Client: The target is the protein component of ribonuclease P from the Microgenomates group. Its site spans a helix, neighboring strands and nearby loops.

Target sequence: MLPRKSLLPLKKDFERIHKTGKIYDSSSFGLVVSFGAKDGPGAAFIVSKKIDRKSVIRHEVKRKLSDAASPFLPRLKNNTELVFLAKQKAKEATKEELTKETETILERARLLT

Starting 76-residue minibinder: DRLDRLSVEELTILYVFYEEVGDSEWRREVKRRLVRRMRRILRRERGTPRGRRKVRMVRRLAREFFGDESEILRGQ

This is the structural model for those sequences.
Amino acid sequence: MLPRKSLLPLKKDFERIHKTGKIYDSSSFGLVVSFGAKDGPGAAFIVSKKIDRKSVIRHEVKRKLSDAASPFLPRLKNNTELVFLAKQKAKEATKEELTKETETILERARLLT
Amino acid sequence: DRLDRLSVEELTILYVFYEEVGDSEWRREVKRRLVRRMRRILRRERGTPRGRRKVRMVRRLAREFFGDESEILRGQ
């Protein structure tokens, strides 16, 4: 199931992402970064039906990604929003691998305080 | 144009993002550019080692995000 509505912002946010958004590729997921959050940093985890038709599997992948990312959320700037877009590899990746990939991107992007 | 400076990987990720969050204007524009670039690579760049690497990358991206039967790569 796709958690689209929590990150369906105003048209201005799409224009900002289009013009200035940061996009990062990794082995297990893609990451889109924007800076429009009002209530502290946030993350969304999108696992398309293209990754797996079984909702149980998609939920497991979403939970793994969420668990891998959660230690970093308190260290993000208050306006930061992250959108994780699962790849096929996310199904077989361990939480530890996903955590390492997440840390690498966030450090490279200078998003951690 | 900023979209022209994005890599195929970045443009693919951006397209998946817009596909999932539903903004049809930006989705259509990004899709058009992505499809054009992927098809150009598949049709015109197989003749060199660098081009063959790009073809493998395009096919990998399609499999990773859209599945092997993605219409985005069917040449329609």

Consultant: The structures are modeled, so read every effect on binding as a prediction, not a measurement.

Client: Start with binder edits F17L, Y18F and E45P. Phe17 rests on target Phe14, Ile17, Val32, Val83 and Leu85. Tyr18 hydrogen-bonds to the target backbone at Phe14 and His18, and Glu45 has no steady contact.

Consultant: This variant is expected to hurt. Leu17 loses target Phe14 and Val83, and Phe18 loses the hydrogen bonds. Proline may also disturb the binder's second helix, so the cause is unresolved.

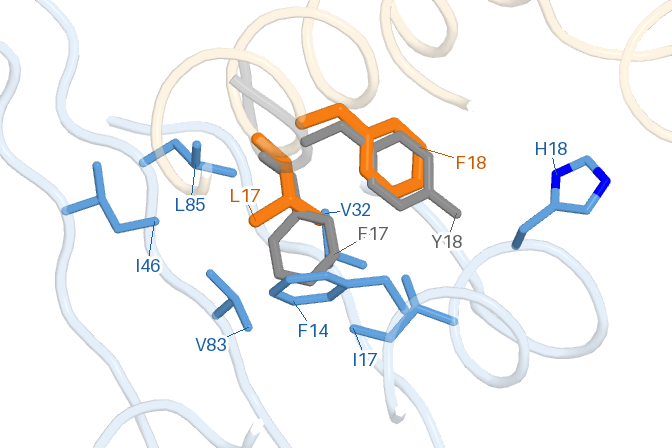
F17L and Y18F near target Phe14, His18 and Leu85, with old side chains gray, new ones orange and target residues blue. In every panel, a dashed line is a polar contact in that particular model; the text goes by what most predictions agree on, which may be fewer bonds.

Client: What about E9M, E10A and Y18R? The old residues touch target Asp25, Ile23 and Phe14, respectively.

Consultant: The calculation strongly disfavors them, and no reliable pose emerges. Charged arginine may be a poor neighbor for the target's Phe14 ring.

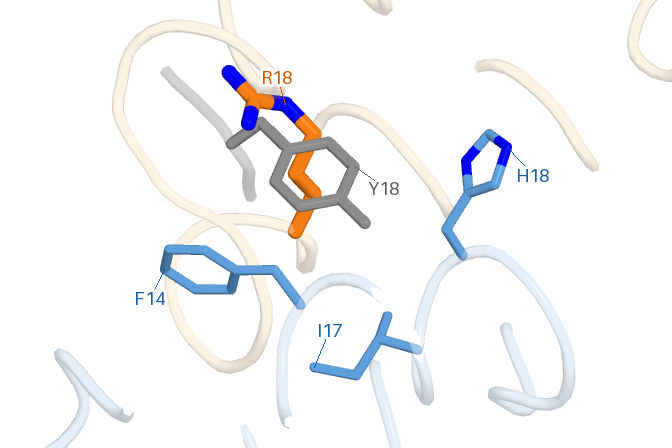
Y18R overlaid on the earlier pose, near target Phe14 and His18.

Client: And R2H, V21A and F66V? Arg2 hydrogen-bonds to the target backbone at Ile17, His18, Lys19 and Gly21. Val21 meets target Phe14, and Phe66 grazes target Lys50.

Consultant: They are expected to hurt badly, leaving the binder's placement uncertain. Histidine probably cannot reproduce arginine's long reach and multiple hydrogen bonds.

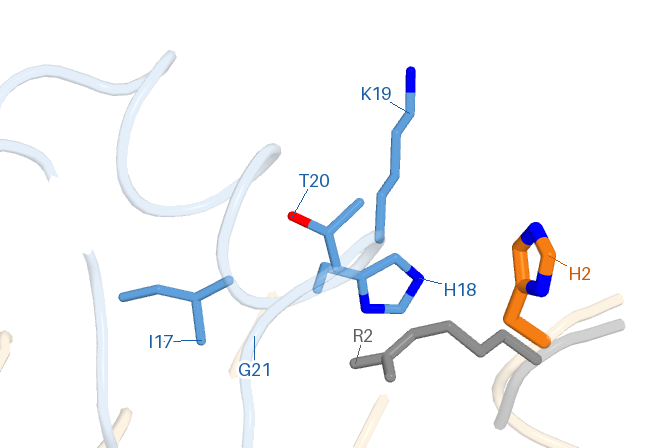
R2H overlaid on the earlier pose, near target Ile17 through Gly21.

Client: Take E9Y, F17V and D23E. Glu9 touches target Asp25, Phe17 fills the hydrophobic patch, and Asp23 meets target Phe14.

Consultant: Predicted binding is about unchanged. Tyr9 keeps its partner, Val17 touches only target Ile46, and Glu23 loses steady contact. Binder Ile13 gains target Leu85, which may compensate.

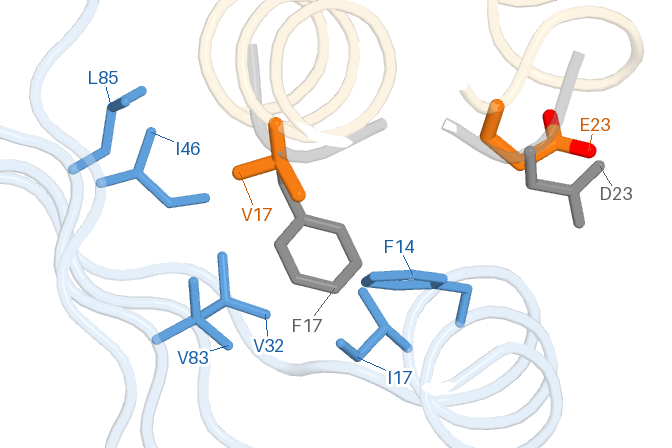
F17V and D23E with target Phe14, Ile46 and Leu85.

Client: How do R2D and F17Y fare, replacing the backbone-binding arginine and the ring on that patch?

Consultant: The pair is disfavored by the calculation. Asp2 only brushes target His18, while Tyr17 contacts target Leu10, Ile17 and Val83. Losing arginine's hydrogen bonds is a plausible cost.

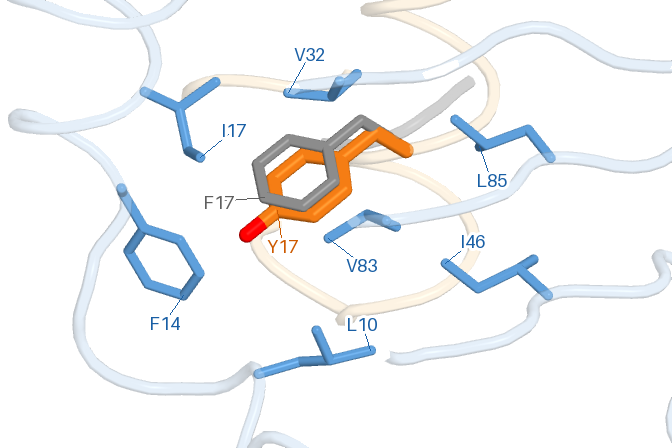
F17Y among target Leu10, Ile17 and Val83.

Client: Consider F17A, V21A and W26R, where the old residues meet the target's patch, Phe14 and His18, respectively.

Consultant: These are expected to hurt. Ala21 and Arg26 keep those partners, but Ala17 retains only target Phe14 and Leu85, perhaps underfilling the patch. Binder Glu64 also loses its salt bridge to target Lys87.

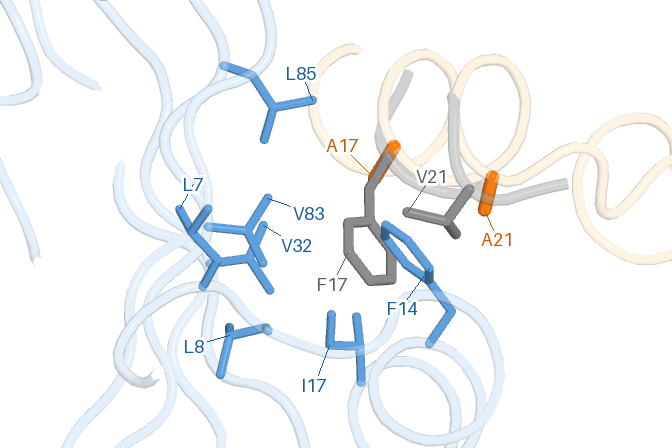
F17A and V21A with target Phe14 and Leu85.

Client: What of Y18F and V21A? Both old residues lie against target Phe14, and Tyr18 makes its backbone hydrogen bonds.

Consultant: The calculation strongly favors this variant, which becomes the working design. Both positions still touch target Phe14, and Phe18 trades its hydrogen bonds for packing against target His18. Binder Glu64 loses its salt bridge but bonds to the target backbone at Gln88 and Lys89, while binder Glu71 pairs with target Lys50. The trimmed side chains may let the binder seat better, though neither edit is isolated.

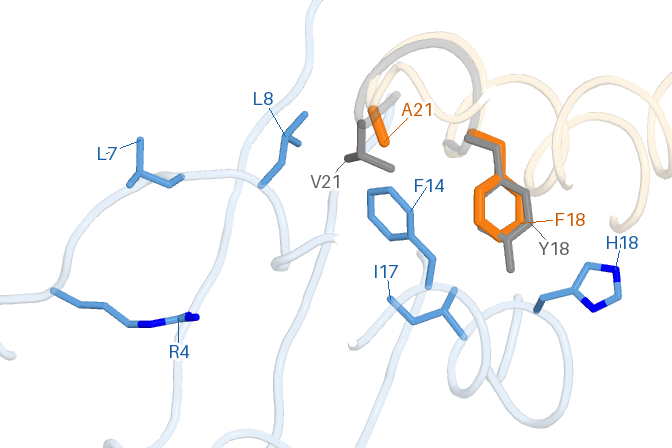
Y18F and V21A beside target Phe14 and His18.

Client: From there, E20S and E29K? Glu20 lies against target Ile46 and hydrogen-bonds to target Ser48. Glu29 grazes target His18.

Consultant: They are expected to hurt considerably. Ser20 scarcely reaches either partner, and Lys29 has no steady contact. Serine is probably too short to stand in for glutamate.

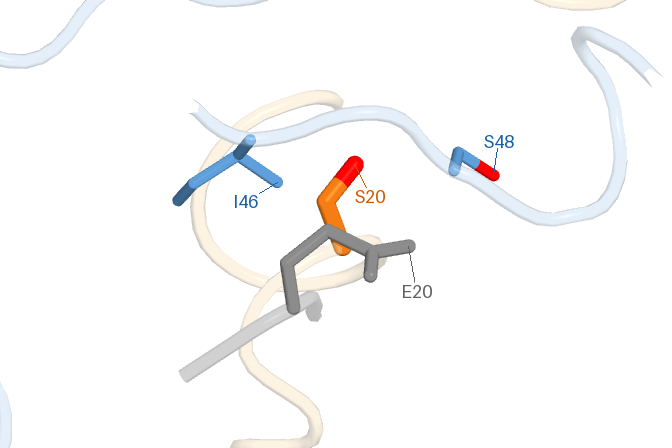
E20S with target Ile46 and Ser48.

Client: And E19K with E20F? Glu19 has no lasting contact, while Glu20 holds target Ser48.

Consultant: This is heavily disfavored by the calculation, with no dependable pose. Phenylalanine cannot make that side-chain hydrogen bond, which may contribute.

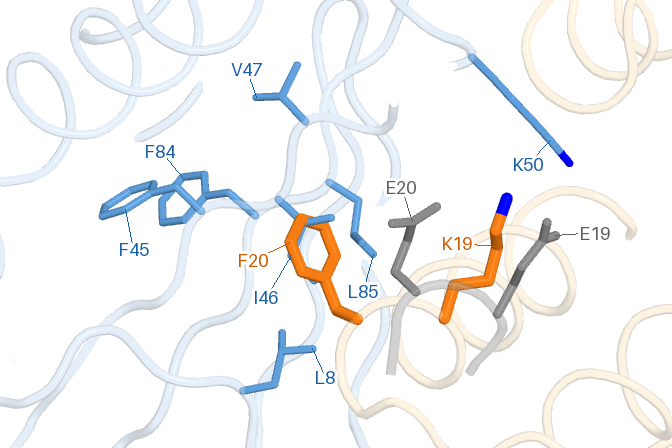
E20F and E19K overlaid on the earlier pose, near target Ile46 and Lys50.

Client: How about L3Q, E20R and V30I? Leu3 touches target His18, Val30 skims it, and Glu20 meets target Ile46 and Ser48.

Consultant: The set is expected to hurt greatly, and the binder finds no convincing placement. Arginine's extra length and reversed charge may not suit position 20.

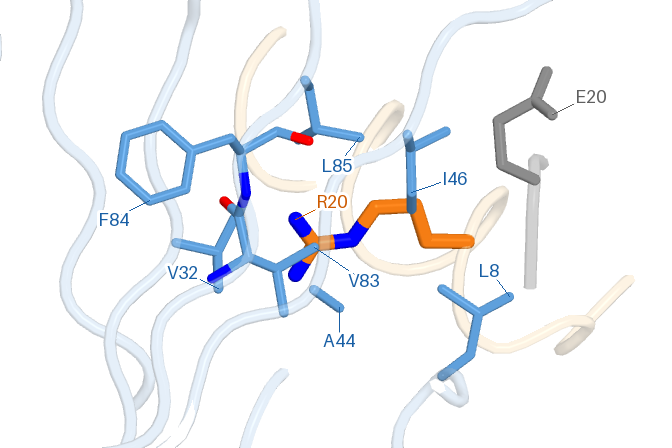
E20R overlaid on the earlier pose, near target Ile46 and Val83.

Client: Take L14I, E64L and F66I. Leu14 touches target Ile23, Glu64 engages target Lys87 through Lys89, and Phe66 brushes target Lys50.

Consultant: The calculation strongly disfavors them and leaves the pose unresolved. Leucine cannot supply Glu64's side-chain hydrogen bonds, and the beta-branched isoleucines might strain their helices.

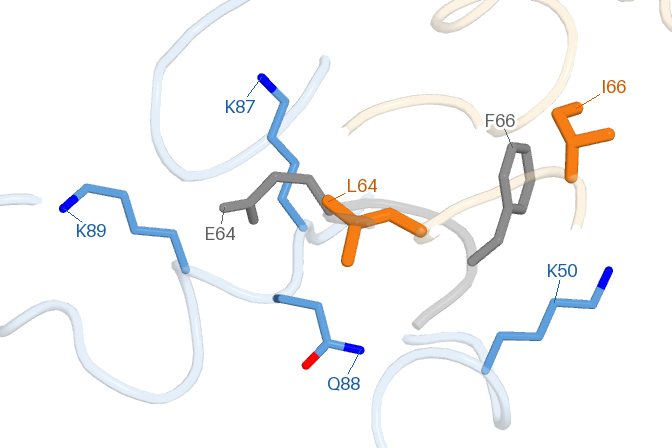
E64L and F66I overlaid on the earlier pose, near target Lys50 and Gln88.

Client: What about E10W, L14F and E64N? Glu10 and Leu14 share target Ile23, and Glu64 bonds to the target backbone.

Consultant: These are expected to hurt severely. The pose shifts, both new rings reach target Ile17 and His18, and Asn64 keeps only target Lys87. Binder Arg2 loses backbone hydrogen bonds, suggesting that the added bulk displaces it.

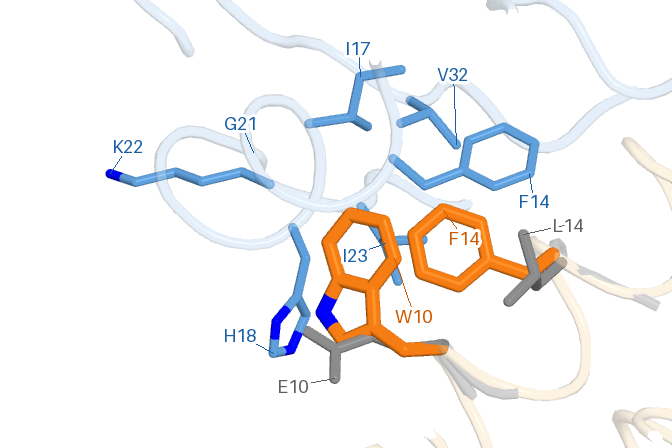
E10W and L14F near target Ile17, His18 and Ile23, with the old binder overlaid on the new pose.

Client: And L6F, F17Q and E20I? Leu6 skims target Ile23, Phe17 covers the patch, and Glu20 bonds to target Ser48.

Consultant: The variant is sharply disfavored by the calculation, without a trustworthy pose. A polar amide on the patch and a hydrocarbon beside the serine could both be mismatches.

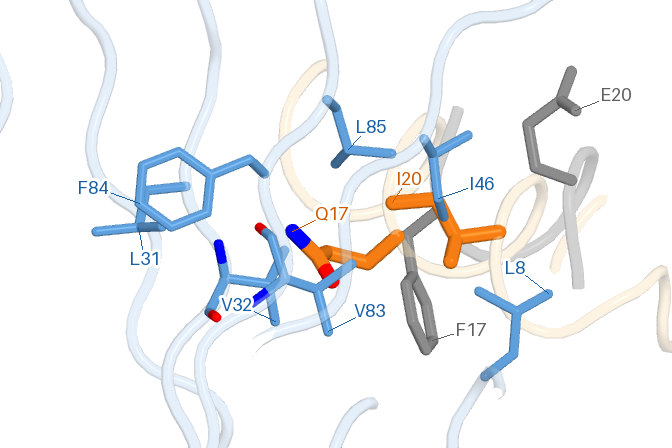
F17Q and E20I overlaid on the earlier pose, near target Val32, Ile46 and Leu85.

Client: Consider E10D, L14R and E64Q, at the contacts with target Ile23 and Lys87 through Lys89.

Consultant: They are expected to hurt a great deal. With no reliable pose, contacts cannot explain why, although a charge at position 14 may sit poorly against the target's isoleucine.

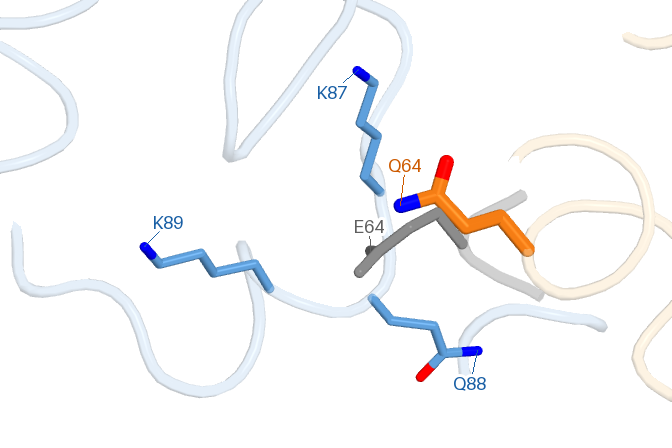
E64Q with target Lys87, Gln88 and Lys89.

Client: How do L3Y, E20A and E64M fare? The old residues' partners include target His18, Ser48 and Gln88, respectively.

Consultant: The calculation disfavors them. In a different pose, Tyr3 meets target Phe14, Ala20 target Val83, and Met64 target Asp25 and Gly30. The glutamates' hydrogen bonds may have helped set the orientation.

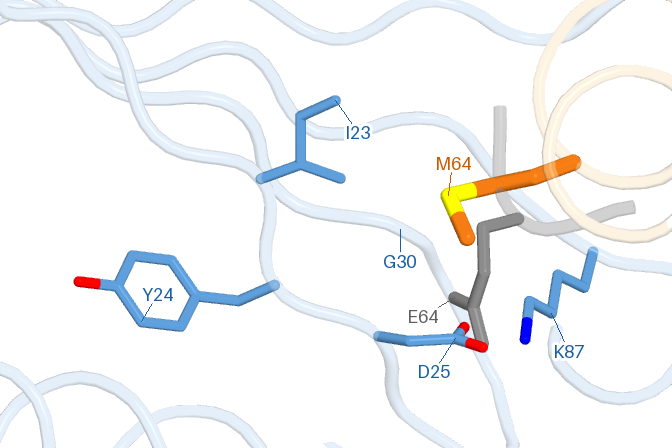
E64M near target Asp25 and Gly30, with the old binder overlaid on the new pose.

Client: What of E20L, E29R and E64K? Glu20 and Glu64 make those hydrogen bonds, while Glu29 just reaches target His18.

Consultant: This is expected to hurt substantially. The binder sits differently, with Leu20 on target Leu10 and Phe14, Lys64 paired with target Asp13, and Arg29 free. The new salt bridge apparently cannot replace the old arrangement.

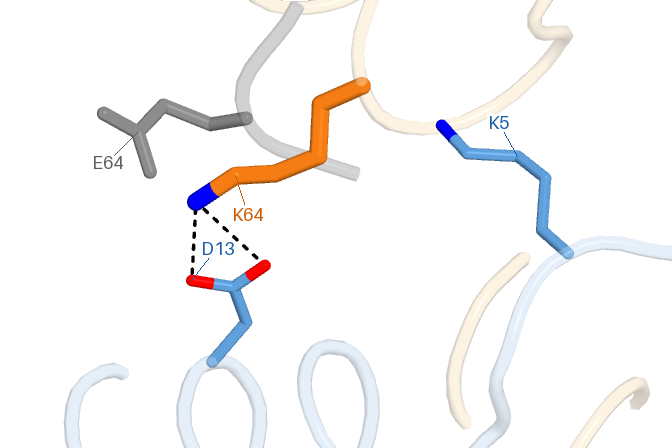
E64K near target Lys5 and Asp13, with the old binder overlaid on the new pose.

Client: Take R2V, E9R and W26T. Arg2 grips the target backbone, Glu9 sits near the like-charged target Asp25, and Trp26 covers target Glu15 and His18.

Consultant: They are disfavored by the calculation. Arg9 forms a salt bridge with target Asp25, but the pose shifts, taking Val2 to target Phe14 and His18, and Thr26 to target Leu10. Lost hydrogen bonds and ring packing probably outweigh the better charge match.

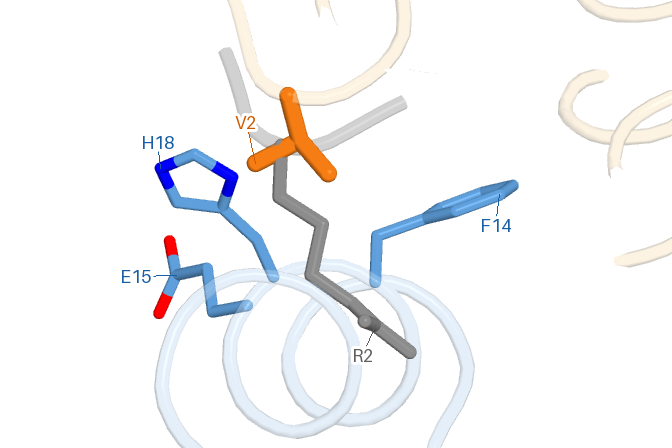
R2V near target Phe14 and His18, with the old binder overlaid on the new pose.

Client: And F17L, D23A and W26Y? Phe17 occupies the patch, Asp23 touches target Phe14, and Trp26 covers target Glu15 and His18.

Consultant: This variant is expected to help and becomes the working design. Leu17 contacts target Ile17, Val32, Val83 and Leu85, and Ala23 stays on target Phe14. Tyr26 keeps tryptophan's partners, adds target Phe14 and hydrogen-bonds to target Glu15. That bond and the removal of a charge beside a ring may explain the gain. F17L also appears in a disfavored variant, so its own effect is unclear.

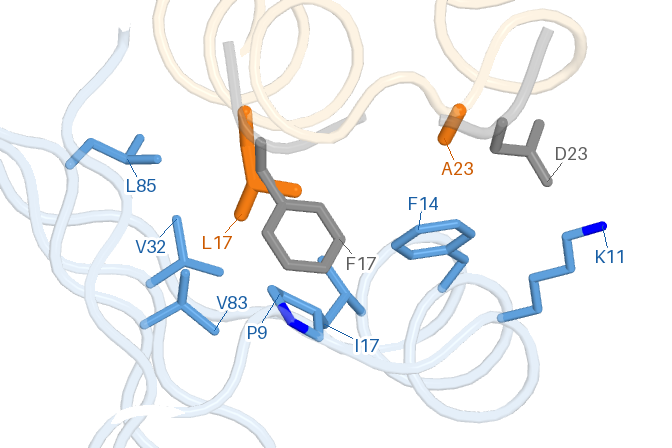
F17L and D23A with target Phe14, Val32 and Leu85.

Client: From there, E10D and L14I? Both old residues rest on target Ile23.

Consultant: The calculation strongly disfavors the pair and yields no credible pose. Both edits look conservative, so side-chain reach and shape may matter here, as may the new residues' weaker preference for helices.

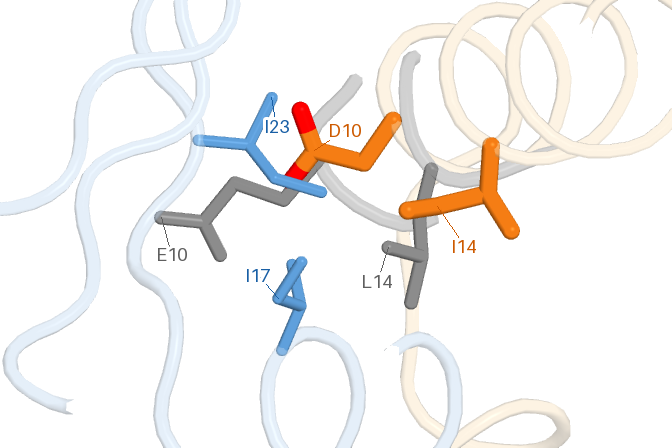
L14I and E10D with target Ile17 and Ile23.

Client: Which design comes out best overall?

Consultant: The one carrying F17L, Y18F, V21A, D23A and W26Y. The calculation strongly favors it over the start, and its interface is modeled with confidence.

Final sequence: DRLDRLSVEELTILYVLFEEAGASEYRREVKRRLVRRMRRILRRERGTPRGRRKVRMVRRLAREFFGDESEILRGQ

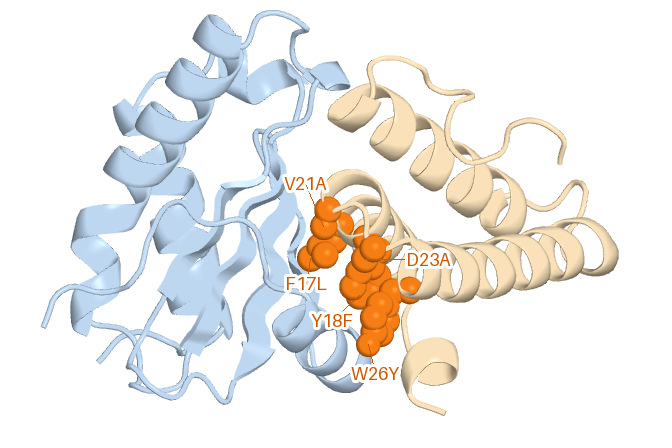
The final complex, with the target pale blue, the binder pale orange and side chains that differ from the start as orange spheres.

Client: So what does this target want from a binder?

Consultant: The edits come in groups, so each preference is an inference. The predictions favor a nonpolar center: binder Leu17 on the patch around target Val32 and Leu85, with binder Phe18 and small Ala21 and Ala23 around target Phe14. Beside them, they favor an aromatic hydrogen-bond donor, Tyr26, at target Glu15.

Around that center, they favor keeping binder Glu10 and Leu14 against target Ile23, along with long polar side chains: Arg2 for the target backbone around His18, Glu20 for target Ser48, and Glu64 for target Lys87 and Gln88. Every variant replacing any of these five is disfavored, so avoid shortening them, adding bulk or changing their charge, even when a new contact is on offer.